Substitutions in an antibody Fv modelled against a Flavobacteriaceae N-acetyltransferase

The starting design was an antibody Fv, with heavy (HC) and light (LC) variable domains, placed against an N-acetyltransferase from Flavobacteriaceae. All structures and outcomes described here were computed, and none was measured in an experiment.

Target sequence: MSLEIKKNDFLRQFETKIEDCLIKLEYSEQAKNIFLTRFEIHKSLPAEKYQDLFIKLVLDQLAEEEHKVVPTCPKVAAFFKKHRAEYKHLLPAGITL

Starting design: VH: QVQLVESGGGVVKPGGSLRVSCVVSGFTVGKYFMHWVRQAPGKGLEWVSSIIGETDITNYAESVKGRFTISRDNAKNSLYLQMNSLRAEDTAVYYCARRLDPRNPLFDLAPWGQGTLVTVSS VL: QAVVTQPPSVSGAPGQRVIISCTGSGSNNFSGNYVHWYQQLPGTAPKLLIYGNNKRPSGVPDRFSGSKSGTSASLAITGLQAEDEADYYCQSLLGAAQLVFGGGTKLTVL

Folding the sequences together gives this model.
């Protein structure tokens, strides 16, 4: 299961399109810390199919780039709580969920 | 008309506990990063704790970690700081503060409340 | 532990320009992070004066300006006025969500 994730630095968002329907996750960057702030998925797309997959692929990319991640978006925070063992290492030291 | 009003300060003995509160109006407490900052009499500002966004992500200064707990109650539009195992060096005015922009985590603080005094004295 | 250093005091005459410096130790505190400035008048809560290195909130006069270069940040006050006599704090982010304040600078208007 894979989507092509594009990092749009001008709009400060991770994005993909599925049949011209947008999925995006807005970010803010300060040093090596990435704040994942707002998730949006086009209402024509089934969120239960694409939401967790998209978040997973973004987090995996950020992990490869040695970023720390602060999930201020509720949907991303929920993903971290559900997959804690796998993604806890992305949280900066001292951050508690 | 955004307001933050702290309360619950007072005199407490070393080793005691106290909870300070911050009631907010003009915004929803759960939508903003919220912070506690303290100032000992005649001294500078010291960050104490933050609660971040809608996710209940928290962080603490090393000097208070394990003793203080930040929390919020969205129904009462209130922020709390539970302070346990209090020490003389915890004596300070405690301010609550909000970050300026809820979507951009610059950690700039505006506005601030007026503060509530906590005195830890034998 | 990261240290943010300010001179303990500065002074100037009315109408003059003063600069308050803010220096981070550990080099990385300021290179990827923003610096903010607060004014604290006697007996009052701090007030945000400059944010994001150089931006002014609504209601702050343009005689207050901020800048940042490397590990150093500056607050400049031009056209100094008696009511500018206050304590000034810089503040930055340490790590992901730890806030750090400078020790504060007392400005005296002569």
């Amino acid at each position: 299961m894979s989507l092509e994730i594009k990092k749009n630095d001008f709009l400060r968002q991770f994005e993909t399109k599925i049949e011209d329907c947008l999925i995006k996750l807005e970010y803010s960057e300060q040093a090596k810390n990435i704040f994942l702030t707002r998730f949006e998925i086009h209402k024509s797309l089934p969120a239960e199919k694409y939401q967790d997959l998209f978040i997973k692929l973004v987090l995996d990319q950020l992990a490869e780039e040695e970023h720390k991640v602060v999930p201020t978006c509720p949907k991303v925070a929920a993903f971290f709580k559900k997959h804690r063992a796998e993604y806890k290492h992305l949280l900066p030291a001292g951050i508690t969920l | 008309q955004v307001q933050l009003v702290e309360s619950g300060g007072g005199v407490v003995k070393p080793g005691g506990s106290l909870r300070v509160s911050c009631v907010v109006s003009g915004f929803t407490v759960g939508k903003y990063f919220m912070h506690w900052v303290r100032q000992a009499p005649g001294k500078g500002l010291e960050w104490v704790s933050s609660i971040i966004g809608e996710t209940d992500i928290t962080n603490y200064a090393e000097s208070v970690k394990g003793r203080f707990t930040i929390s919020r109650d969205n129904a009462k539009n209130s922020l709390y700081l539970q302070m346990n195992s209090l020490r003389a060096e915890d004596t300070a005015v405690y301010y609550c503060a909000r970050r300026l922009d809820p979507r951009n985590p610059l950690f700039d603080l505006a506005p601030w409340g007026q503060g509530t005094l906590v005195t830890v004295s034998s | 532990q990261a240290v943010v250093t300010q001179p303990p005091s500065v002074s100037g005459a009315p109408g003059q320009r003063v600069i308050i410096s803010c220096t981070g130790s550990g080099s990385n505190n300021f290179s990827g992070n923003y610096v903010h400035w607060y004014q604290q008048l006697p007996g009052t809560a701090p007030k945000l004066l400059i944010y994001g290195n150089n931006k002014r909130p609504s209601g702050v006069p343009d005689r207050f300006s901020g800048s940042k270069s490397g590990t150093s940040a500056s607050l400049a006050i031009t056209g100094l006025q008696a009511e500018d006599e206050a304590d000034y704090y810089c503040q930055s982010l340490l790590g992901a969500a730890q806030l750090v304040f400078g020790g504060g600078t007392k400005l005296t208007v002569l």

Numbering runs sequentially along each chain and follows no antibody scheme. Binder residues are marked HC or LC, and all others belong to the target.

CDR-H2 lay along target P71 to A77 and the loop at I95 to L97, where HC T58 made a backbone hydrogen bond with T96. From CDR-H3, HC P105 and HC F107 rested on target F35, and HC R103 formed a salt bridge with E26. The light chain met target Q30, A31, N33 and P92. Each variant was built on the template, meaning the best design so far, and compared with it.

1. The variant carrying HC N59G and LC G32N was predicted to bind the target worse. In the template, HC N59 in CDR-H2 packed against target I95, and LC G32 in CDR-L1 made a backbone-to-backbone hydrogen bond with A31. The variant could not be placed reliably on the target. Removing the side chain over I95 or adding one beside A31 could each have been costly, and the template was kept.

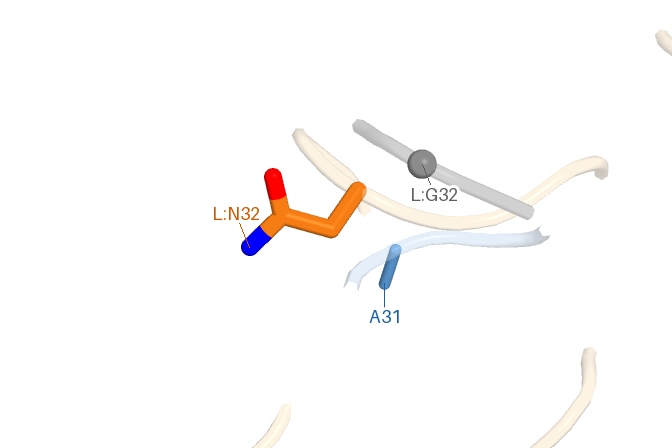
LC G32N beside target A31, with the old side chain in gray, the new one in orange and target residues in blue. Each close-up shows one of several predicted models, with close polar atoms joined by dashes; a bond that most other predictions lack is treated as absent in the text.

2. LC G32L with LC A96V, compared with the template, was predicted to reduce affinity. LC A96 in CDR-L3 had rested on target P92, and LC G32 had bonded to the A31 backbone. Both substitutions added hydrophobic bulk at points of close approach, which may have caused crowding. No dependable model of the complex emerged to show whether either did, and both were dropped.

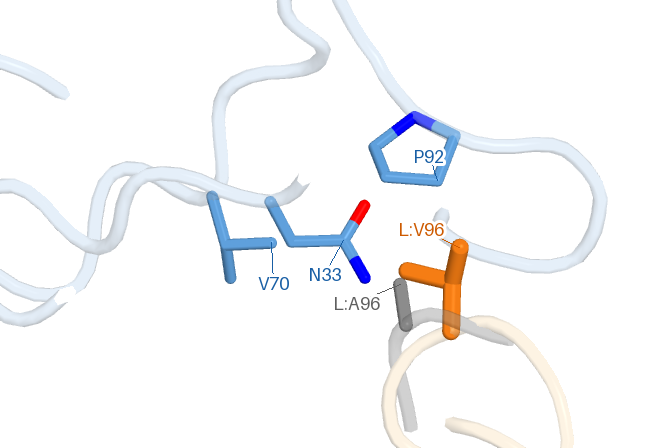
LC A96V with target N33, V70 and P92.

3. The computed effect of LC Y34H and LC L93S on binding was unfavorable. LC Y34 in CDR-L1 and LC L93 in CDR-L3 had both packed against target Q30. Histidine and serine are smaller and more polar, so the pair plausibly left Q30 less well covered. The variant had no well-defined binding position, and the template stood.

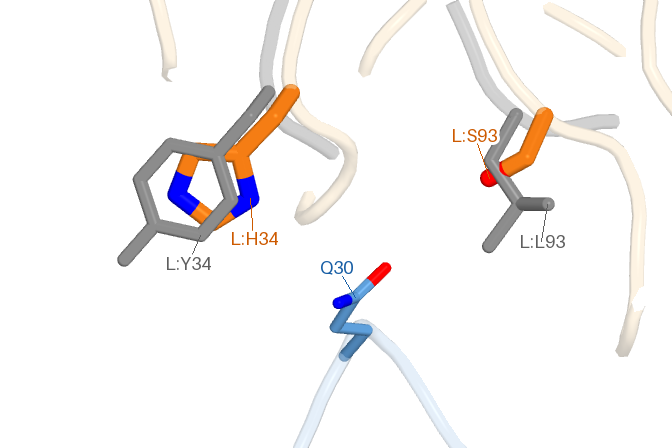
LC L93S and LC Y34H around target Q30.

4. Swapping in HC T55R was expected to leave the Fv a weaker binder. The compact threonine in CDR-H2 had fitted against target T72 and the helical A77. With arginine, the placement of the complex became uncertain. This was the only substitution, suggesting that a long, charged side chain suited the spot poorly, and threonine was retained.

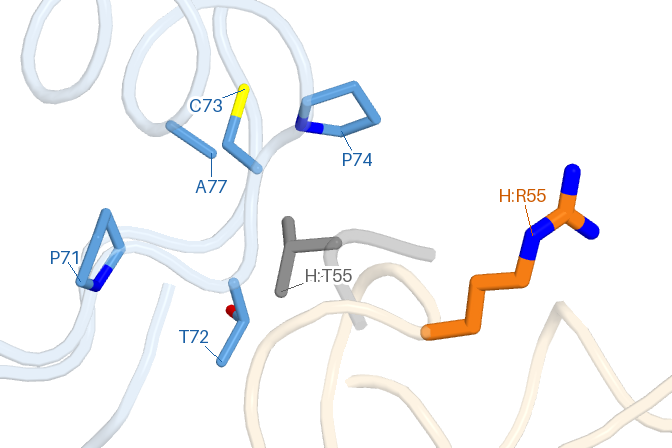
HC T55R, laid onto the earlier design's pose, with target P71, T72, C73, P74 and A77.

5. The variant combining LC G32R and LC Y34H was predicted to bind less well. It altered both the CDR-L1 residue bonded to target A31 and the one covering Q30, and gave no trustworthy arrangement on the target. Arginine might have been crowded or repelled by the neighbouring target K32, but LC Y34H had also appeared in variant 3 and could equally have been responsible. Neither was kept.

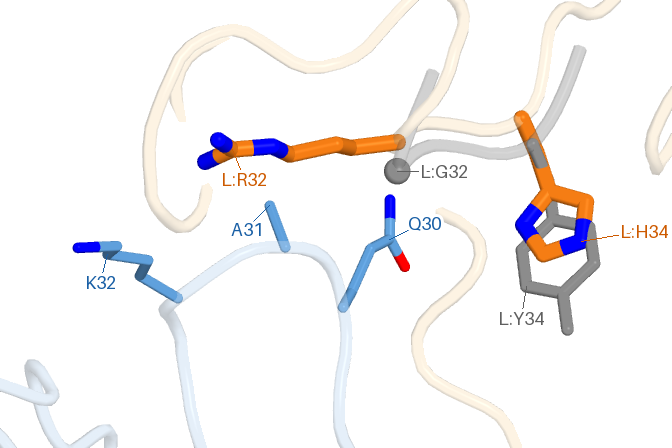
LC G32R and LC Y34H with target Q30, A31 and K32.

6. HC F33Y, relative to the template, was predicted to preserve affinity. Tyrosine at this CDR-H1 position packed on target T72 as phenylalanine had. Nearby, HC E54 gained a backbone-to-backbone hydrogen bond with T72, while HC T55 lost its packing on that residue. The extra hydroxyl seemed to be accommodated without net benefit, so the template was unchanged.

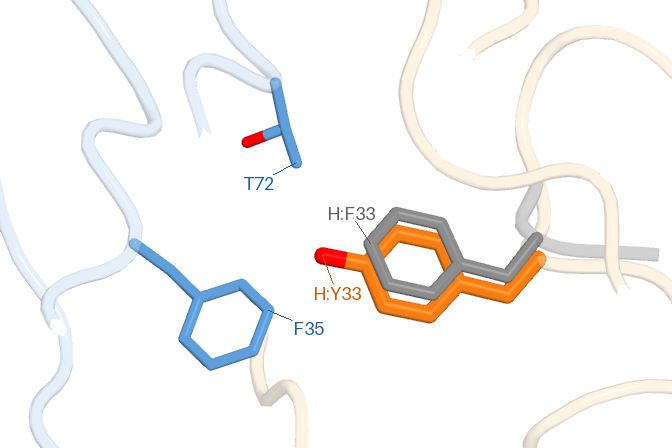
HC F33Y with target F35 and T72.

7. For LC G32Y, the modelled effect on binding was unfavorable. Glycine had brought the CDR-L1 backbone within hydrogen-bonding distance of target A31, whereas the tyrosine variant could not be positioned with confidence. Here the substitution stood alone, and the likely reading was that a large ring obstructed that approach or disturbed the loop. Glycine stayed.

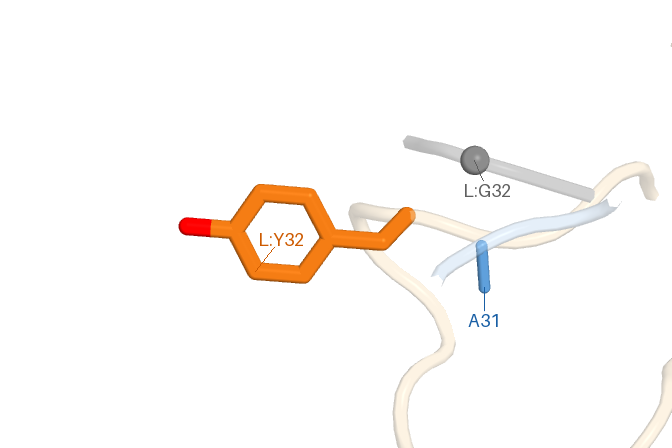
LC G32Y beside target A31.

8. Introducing HC R103L and LC G32S was expected to make the Fv a weaker binder. HC R103 had paired with target E26 while lying close to the like-charged R38. Leucine would remove both the attraction and the repulsion, and serine would add a small side chain at the A31 backbone contact. With no reliable model of the complex, the cause remained unresolved, and the pair was set aside.

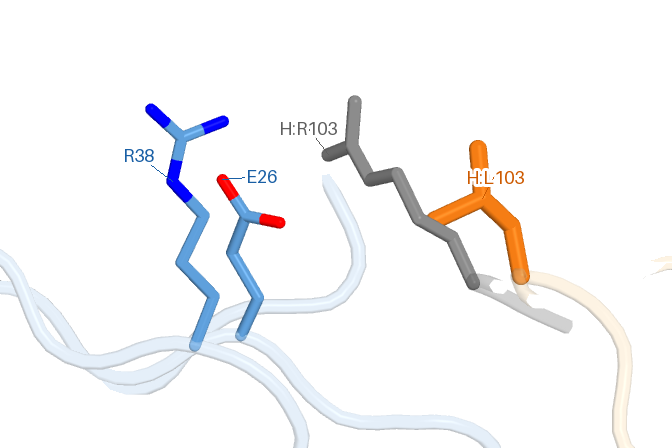
HC R103L with target E26 and R38.

9. The LC A96N variant was predicted to bind the target better. Alanine had packed on target P92, whereas asparagine only grazed P92 and A93. Elsewhere, LC N33 gained packing against target A31. The looser local contact did not explain the gain, although a small adjustment of the light-chain loops may have contributed. This variant became the template.

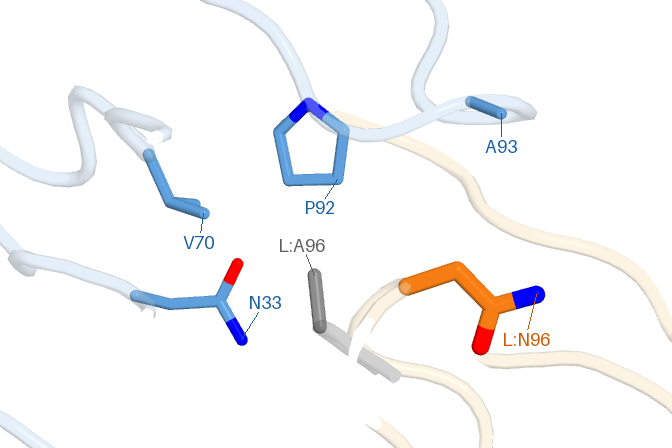
LC A96N with target N33, V70, P92 and A93.

10. HC P105T with LC N96V, set against the new template, was predicted to leave affinity about the same. HC P105 had packed on target S28 and F35 and made a backbone hydrogen bond to Q30. Threonine kept the F35 contact and hydrogen-bonded to S28, but lost the bond to Q30. LC V96 packed on target N33, V70, P92 and I95, more extensively than asparagine had. Meanwhile, HC N59 lost contact with I95, LC N33 lost contact with A31, and LC Y34 lost a backbone hydrogen bond to Q30. Gains and losses appeared to cancel, and LC N96 was retained along with HC P105.

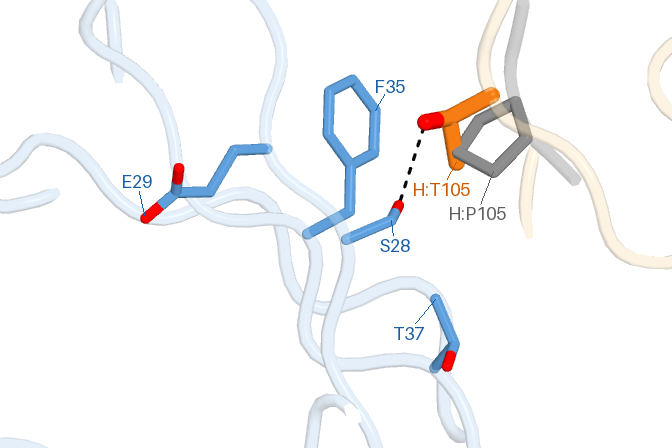
HC P105T with target S28, E29, F35 and T37.

11. The computed effect of HC D56N and LC G95A on binding was essentially nil. HC position 56 in CDR-H2 only brushed target T96, whether charged or neutral. LC position 95 in CDR-L3 kept its backbone hydrogen bond to target N33, an interaction that needs no particular side chain. Neither substitution was carried forward.

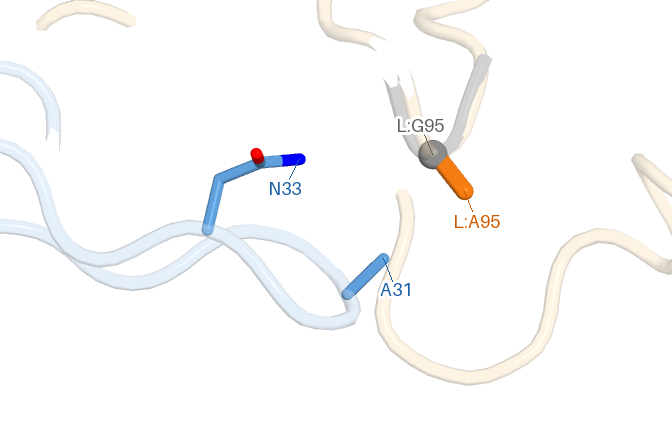
LC G95A with target A31 and N33.

12. Swapping in LC G95D and LC A97V was expected to leave the Fv a stronger binder. Aspartate maintained the backbone hydrogen bond to target N33. LC A97 had packed only on P92, while valine also reached F35 and I95, bridging a strand and a loop of the target. HC I52 lost its packing on T72, and LC N33 its packing on A31. The broader hydrophobic contact was a plausible source of the gain, though a contribution from aspartate could not be excluded. Both substitutions entered the template.

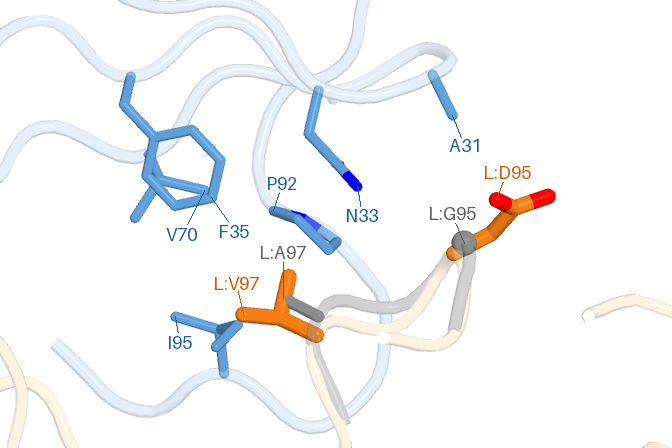
LC A97V and LC G95D with target A31, N33, F35, V70, P92 and I95.

13. The variant with HC I57L and LC L94S was predicted to bind better. Leucine in CDR-H2 packed on target P71, I95 and L97, just as isoleucine had. LC position 94 made only glancing contact with target N33 before and after. HC I52 regained its packing on T72, and HC T58 added a hydrogen bond to T96. CDR-H2 may therefore have seated more closely, but neither substitution could be credited individually. The pair was adopted into the template.

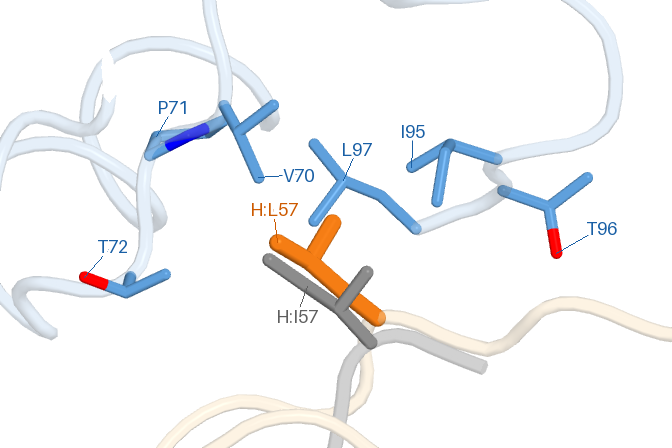
HC I57L with target V70, P71, T72, I95, T96 and L97.

14. HC L57I with LC G32S, compared with that template, was predicted to preserve affinity. The restored isoleucine covered the same P71, I95 and L97 patch, and serine kept the backbone hydrogen bond with target A31. This suggested that either aliphatic isomer could serve at HC 57, and that glycine was not essential at LC 32 in this background. It also cast some suspicion on HC R103L in variant 8, although the template had changed since. Neither substitution was taken up.

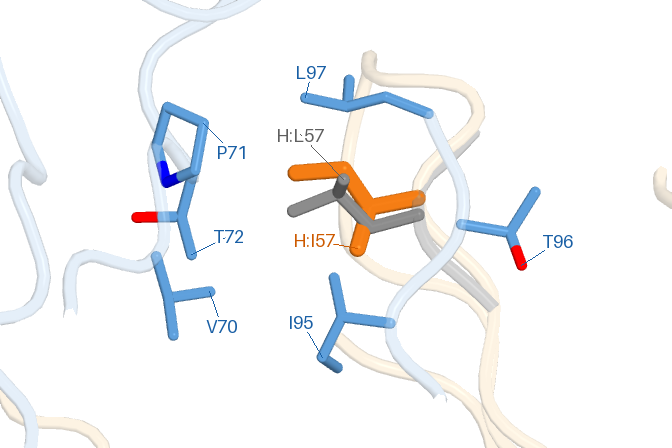
HC L57I with target V70, P71, T72, I95, T96 and L97.

15. For LC G32D with LC V97A, the modelled effect on binding was unfavorable. Aspartate retained the backbone bond with target A31, but alanine at LC 97 lost F35 and I95 and packed only on P92. LC L93 picked up contact with F35, while HC P105 lost its packing on S28. The result was consistent with valine mattering in variant 12, though the added charge at LC 32 might also have cost something. The template was kept.

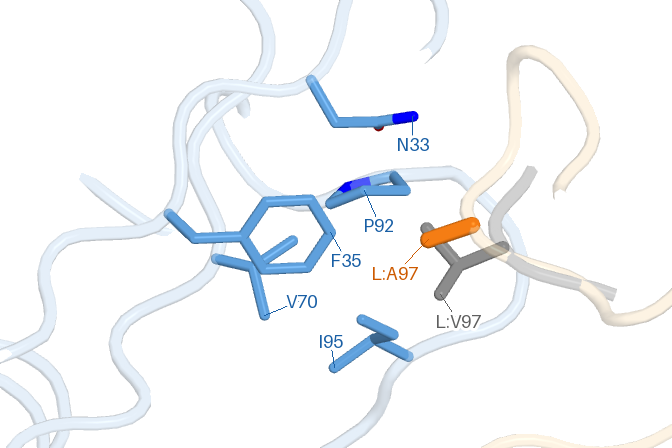
LC V97A with target N33, F35, V70, P92 and I95.

The best design overall was variant 13, which carried HC I57L and LC L94S, G95D, A96N and A97V. It was predicted to bind far better than the starting design, with moderate confidence in the modelled interface.

Final design: VH: QVQLVESGGGVVKPGGSLRVSCVVSGFTVGKYFMHWVRQAPGKGLEWVSSIIGETDLTNYAESVKGRFTISRDNAKNSLYLQMNSLRAEDTAVYYCARRLDPRNPLFDLAPWGQGTLVTVSS VL: QAVVTQPPSVSGAPGQRVIISCTGSGSNNFSGNYVHWYQQLPGTAPKLLIYGNNKRPSGVPDRFSGSKSGTSASLAITGLQAEDEADYYCQSLSDNVQLVFGGGTKLTVL

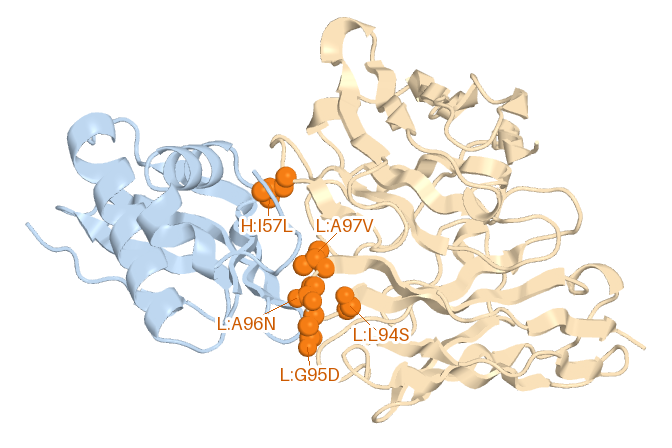
The whole final complex, with the target in pale blue, the binder in pale orange and side chains that differ from the start as orange spheres.

For this target, the predictions favored hydrophobic coverage on both sides of I95: valine at LC 97 against F35, P92 and I95, and leucine or isoleucine at HC 57 against P71, I95 and L97. HC P105 and HC F107 also covered F35, while phenylalanine or tyrosine at HC 33 and a compact threonine at HC 55 suited T72. Backbone hydrogen bonds tied HC T58 to T96, HC P105 to Q30, LC 32 to A31 and LC 95 to target N33. Glycine, or serine in the later template, suited LC 32, while LC 95 accepted glycine, alanine or aspartate. At LC 96, lightly touching asparagine was preferred to alanine.

The clearest substitutions to avoid were arginine at HC 55 and tyrosine at LC 32. Paired substitutions argued more tentatively against other large or charged residues at LC 32, against shrinking HC N59, LC V97 or the side chains over Q30, and against leucine at HC 103, although the E26 salt bridge was no longer evident in the final model.